# Varying a nanobody against Mycobacterium tuberculosis VapC4

The starting design was a nanobody that sat with its CDR3 loop along a strand of VapC4, a ribonuclease from Mycobacterium tuberculosis. All structures and binding outcomes here were computed, and none was measured in an assay.

Target sequence: MNVRRALADTSVFIGIEATRFDPDRFAGYEWGVSVVTLGELRLGVLQASGPEAAARRLSTYQLAQRFEPLGIDEAVSEAWALLVSKLRAAKLRVPINDSWIAATAVAHGIAILTQDNDYAAMPDVEVITI

Starting nanobody sequence: ELQLVESGGGLVQAGGSLTVSCAASGDISSIQIVGWSRQAPGKERELVAEIQKDGTINYADTVKGRFTISRDNAKNTLYLQMNSLKPEDTAMYYCAAVQKTDSFLGQHWGQGTQVTVSG

Predicted structure:
Amino acid sequence: MNVRRALADTSVFIGIEATRFDPDRFAGYEWGVSVVTLGELRLGVLQASGPEAAARRLSTYQLAQRFEPLGIDEAVSEAWALLVSKLRAAKLRVPINDSWIAATAVAHGIAILTQDNDYAAMPDVEVITI
Amino acid sequence: ELQLVESGGGLVQAGGSLTVSCAASGDISSIQIVGWSRQAPGKERELVAEIQKDGTINYADTVKGRFTISRDNAKNTLYLQMNSLKPEDTAMYYCAAVQKTDSFLGQHWGQGTQVTVSG
Repeated sequence: MNVRRALADTSVFIGIEATRFDPDRFAGYEWGVSVVTLGELRLGVLQASGPEAAARRLSTYQLAQRFEPLGIDEAVSEAWALLVSKLRAAKLRVPINDSWIAATAVAHGIAILTQDNDYAAMPDVEVITI
Repeated sequence: ELQLVESGGGLVQAGGSLTVSCAASGDISSIQIVGWSRQAPGKERELVAEIQKDGTINYADTVKGRFTISRDNAKNTLYLQMNSLKPEDTAMYYCAAVQKTDSFLGQHWGQGTQVTVSG
């Protein structure tokens, strides 16, 4: 079975702090991160309650930095407009940052790895809940 | 591609010492983090020690002061020197790496080497 690539959303990277080497969680995947997630991880460091939480979140943020997070270029912008147009036609609303993360996954032709339901309504992208 | 092979496990008496090794071959240049995890019977796998690409070393609190992680870059080999061993250290010890390919991360694991501490 070929290793699949997926975009880890912010919820997955928040969970990495304690499970970096957990084979059951990421089996069969290579994962990337969006620059939007990088910004959200940095915000989490700045707002952490106490030095232990700040240190763990800083480690997660630094890990995300090392992967040269996927940026928002013209292809991602186009995917975003089409995705949001479809959501509005269906009378659905999603958090703005989630829409940009989904657009990044769409533009790269990869799935989203997430721990929550926020992506369940997203068109044109495979969502893998872990 | 990247392969990790552990060796050096065995039976040792409480209070004793043992060094386990992990030989890396294949696509080594892409490794971002390499380290040791362990899994005792009936327990979840836990991080023991790691070396990041920039040389930063981290240890689990349960082994700090007793275990030393190191590497020999000429031999592409990672070591875990375990001193003052306790029966609670009995586990399968796995070498693991986080590898970057393009802008993506993957995990790689060895098959493990058994360490058993008696007494």

Numbering is sequential along each chain, with no antibody scheme applied. In CDR3, L105 formed a backbone-to-backbone hydrogen bond with target W31, while F104 nestled among target R5, E30, W31, G32 and I110. Nearby, binder K100 and D102 made salt bridges to target E68 and R5, respectively. Framework residues R45, L47 and W109 covered a target patch formed by F21 and P23.

## A96M and L105G

This pair of CDR3 substitutions underperformed the start in silico. Binder A96 had rested on target F21, and L105 on target W31 and F67, but the variant could not be placed reliably. Methionine may have crowded the interface, or glycine may have cost packing and loosened the loop.

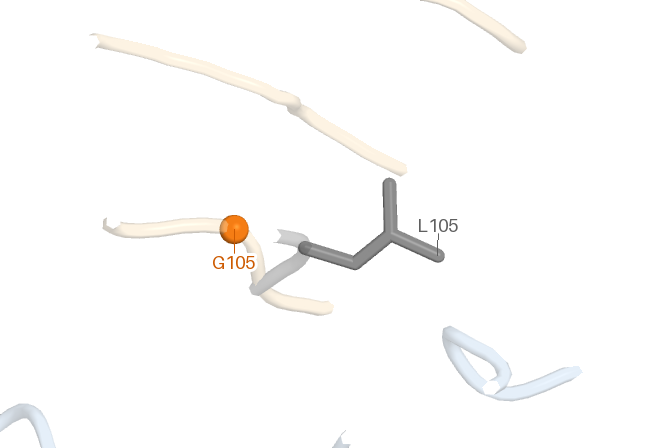
L105G is shown with the old binder overlaid on the new pose; close-ups color old side chains gray, new ones orange and target residues blue, though none is near enough here. The close-ups each come from a single predicted structure, whose polar contacts are dashed; the description keeps to bonds found in a majority of the models.

## L105Y

Predicted affinity rose with tyrosine at 105, and this variant became the working design. Tyrosine kept leucine's backbone pairing with target W31 and its packing against W31 and F67, and added a hydrogen bond to the backbone of target E68. An aromatic ring tipped with a hydroxyl plausibly suited this nonpolar patch with its polar rim. The gain came even though binder K100 and S103 lost hydrogen bonds to the target backbone.

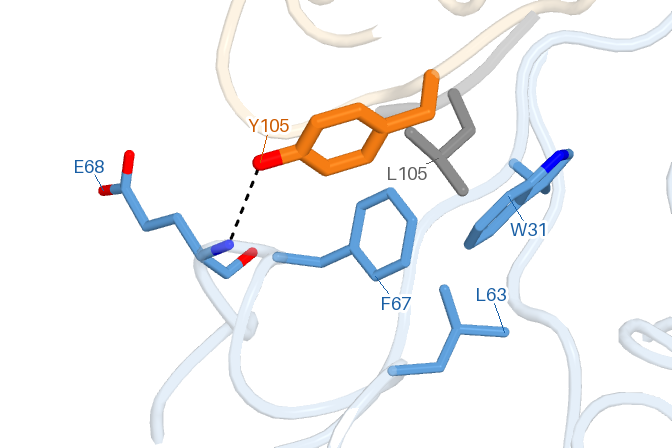
L105Y is shown with target W31, L63, F67 and E68.

## T101R and Q107E

These CDR3 substitutions were predicted to be tolerated, without benefit, and were not kept. Arginine exchanged a backbone hydrogen bond to target R5 for a salt bridge with target E30. Binder Q107 had grazed target F21, whereas glutamate lay against F26. Binder E50 lost a salt bridge to target R66, perhaps offsetting the new contacts.

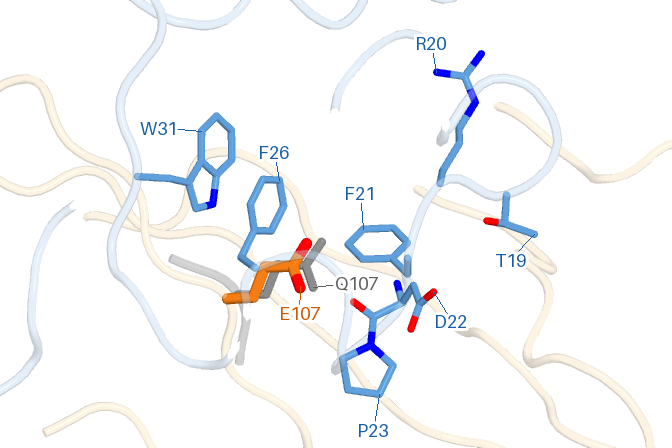
Q107E is shown with target residues including R20, F21, F26 and W31.

## V98L and F104Q

The calculation strongly disfavored this variant and found no dependable binding arrangement. Binder V98 had only brushed target F67, but F104 had lain against the E30–G32 strand and reached target R5, L70 and I110. Replacing that ring with a polar amide seemed the likelier cause, although the substitutions were not separated.

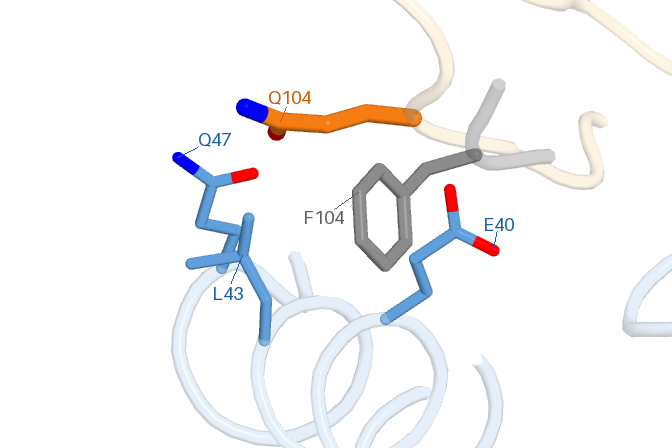
F104Q is shown near target E40, L43 and Q47, with the old binder overlaid on the new pose.

## T101R and S103F

Predicted affinity rose slightly, and both substitutions entered the working design. Binder R101 paired with target E30, this time retaining the backbone hydrogen bond to target R5. At 103, where serine had made only glancing contact, phenylalanine lay against target E68 and L70. Charge pairing, added packing or both could have helped.

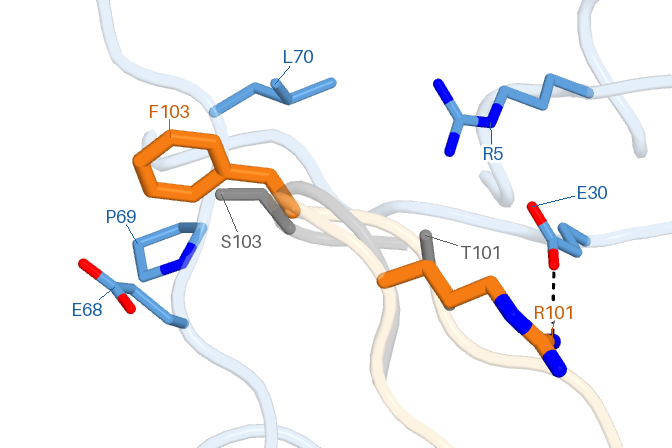
S103F and T101R are shown with target R5, E30, E68, P69 and L70.

## Y105I

Isoleucine was predicted to be damaging, so tyrosine stayed. Backbone pairing with target W31 and packing against W31 and F67 survived, but the hydrogen bond to the target E68 backbone disappeared. As with leucine, hydrophobic contact alone apparently supplied only part of what tyrosine offered.

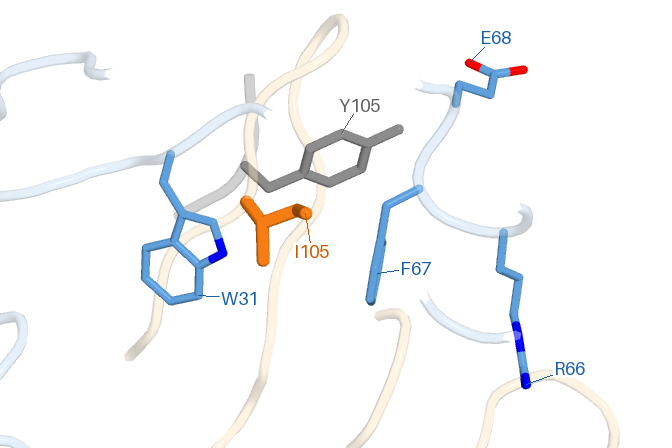
Y105I is shown with target W31, R66, F67 and E68.

## I33A and D102F

Predicted affinity fell sharply, and the variant's position on the target was uncertain. In CDR1, I33 had only skimmed target R66 and F67, while binder D102 had formed a salt bridge with target R5. Phenylalanine could not supply that charge, a plausible cause, though shrinking I33 may also have removed support for the binder's loops.

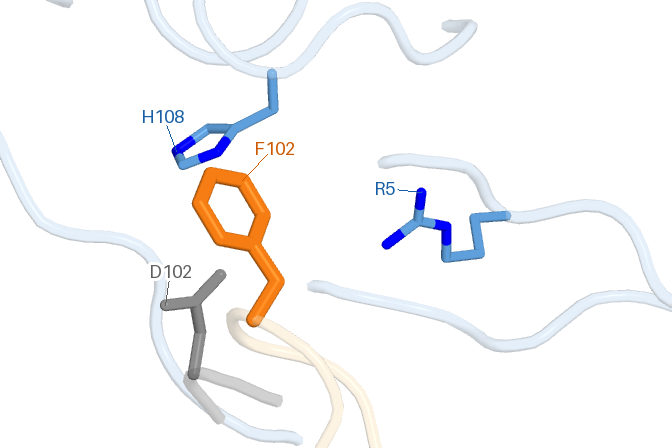
D102F is shown near target R5 and H108, with the old binder overlaid on the new pose.

## Q52E, F103N and G106S

This combination was about neutral in silico and was set aside. In CDR2, E52 made a salt bridge to target R66, which glutamine had scarcely reached, and binder S106 met target E30 more closely than glycine had. However, N103 lost contact with target L70, and binder R101 lost its hydrogen bond to target R5. Gains and losses may have balanced.

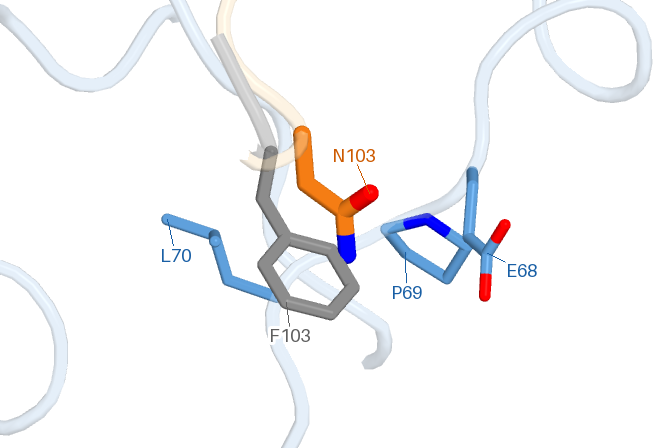
F103N is shown with target E68, P69 and L70.

## F103N

On its own, asparagine at 103 was predicted to be tolerated, and the working design kept phenylalanine. The smaller side chain still lay against target E68 but no longer reached L70. This suggested that the L70 contact from this position mattered little, although rearranged contacts around target R20 and R66 could have compensated.

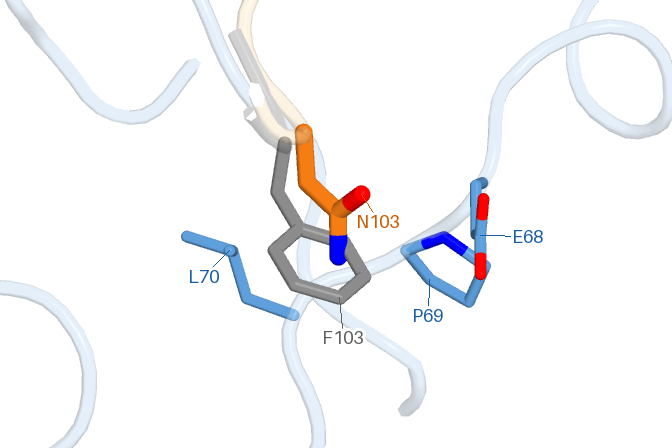
The single substitution F103N is shown beside target E68, P69 and L70.

## I28V, Q52L and D102E

This variant outperformed the working design in silico and replaced it. Binder L52 settled against target R66, where glutamine had made little contact, perhaps using the arginine's aliphatic stem. Binder E102 preserved the salt bridge to target R5 with a longer side chain, and binder V98 gained contact with target W31. CDR1 position 28 had no stable target contact before or after. No single substitution could be credited.

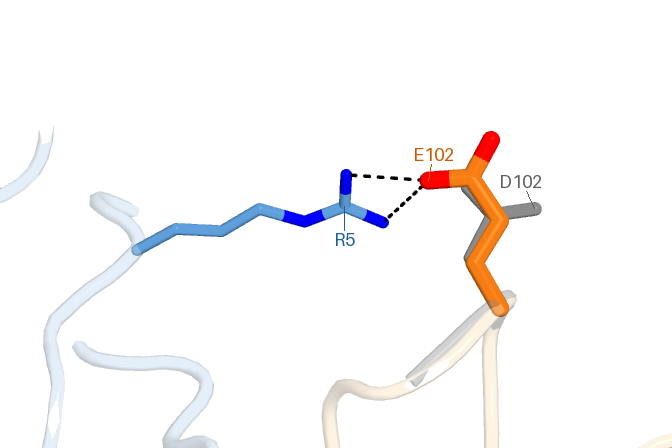
D102E is shown with target R5.

## F104E, Y105N and Q107W

Together these were predicted to be severely damaging, leaving no trustworthy model of the complex. Binder F104 and Y105 had covered the surface around target W31, and Q107 had contacted target F21 and W31. Exchanging both rings for charged or polar groups probably dismantled that packing, and glutamate may have been repelled by target E30. Tryptophan's own effect remained unknown.

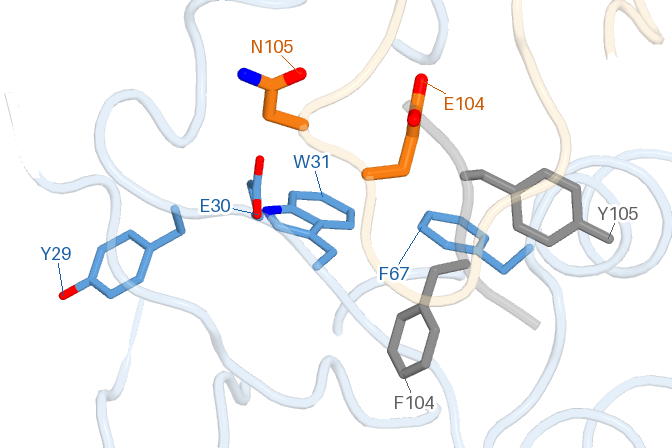
F104E and Y105N are shown near target Y29, E30, W31 and F67, with the old binder overlaid on the new pose.

## L52Q and Y105L

Restoring these starting residues caused a large fall in predicted affinity. Glutamine replaced packing against target R66 with a hydrogen bond, while leucine kept contact with target W31 and F67 but lost the bond to the E68 backbone. The salt bridge from binder E50 to target R66 also vanished. The result fitted the earlier preference for tyrosine, although position 52 may have contributed.

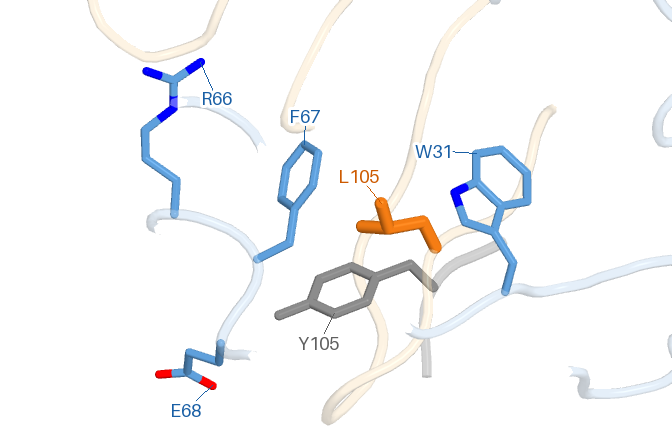
Y105L is shown with target W31, R66, F67 and E68.

## I33Y, E102D and Y105L

This variant was heavily disfavored by the calculation and had no reliable placement. Leucine lacked the hydroxyl available for bonding to target E68, and tyrosine at 33 may have been too bulky beside target R66. Aspartate at 102 had paired with target R5 in earlier designs, making it a less likely culprit.

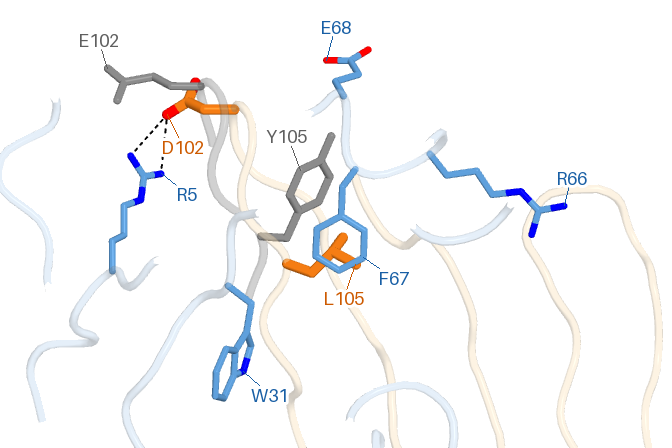
Y105L and E102D are shown with target R5, W31, R66, F67 and E68.

## F103W

Tryptophan underperformed phenylalanine in silico and was not kept. It maintained packing against target E68 and L70 and even added a hydrogen bond to E68, while binder V98 shifted from target W31 to F21. These contacts did not clearly explain the decline.

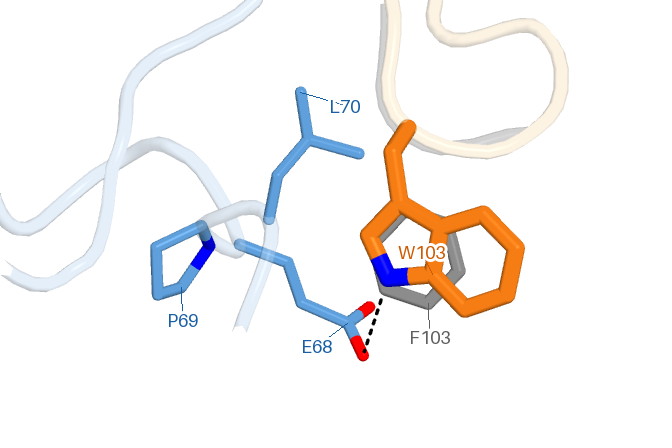
F103W is shown with target E68, P69 and L70.

## The resulting design and what the target favors

The best design overall carried I28V, Q52L, T101R, D102E, S103F and L105Y. It far outperformed the start in silico, with moderate confidence in its modelled interface.

Final nanobody sequence: ELQLVESGGGLVQAGGSLTVSCAASGDVSSIQIVGWSRQAPGKERELVAEILKDGTINYADTVKGRFTISRDNAKNTLYLQMNSLKPEDTAMYYCAAVQKREFFYGQHWGQGTQVTVSG

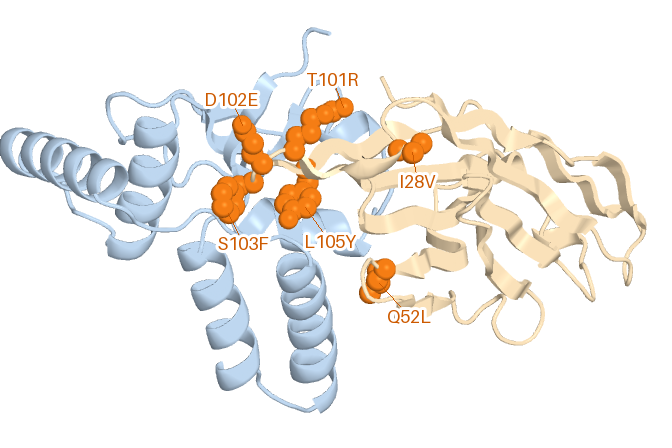
The whole final complex is shown with the target pale blue, the binder pale orange and side chains that differ from the start as orange spheres.

The predictions favored an aromatic core in CDR3: phenylalanine at 104 against the target's E30–G32 strand, and tyrosine at 105 contacting target W31 and F67 while bonding to the E68 backbone. Tyrosine had the clearest support, from single substitutions.

Around that core, the favored design matched charges, with binder K100 facing target E68, R101 facing E30, an acid at 102 facing R5, and E50 facing R20 and R66. Binder L52 added packing against target R66, and the framework covered target F21 and P23. Position 103 accepted phenylalanine or asparagine.

The calculations argued against leucine or isoleucine at 105 and tryptophan at 103. Less directly, through combined substitutions, they also disfavored polar replacements at 104, loss of the acid at 102, and large changes in size at 33.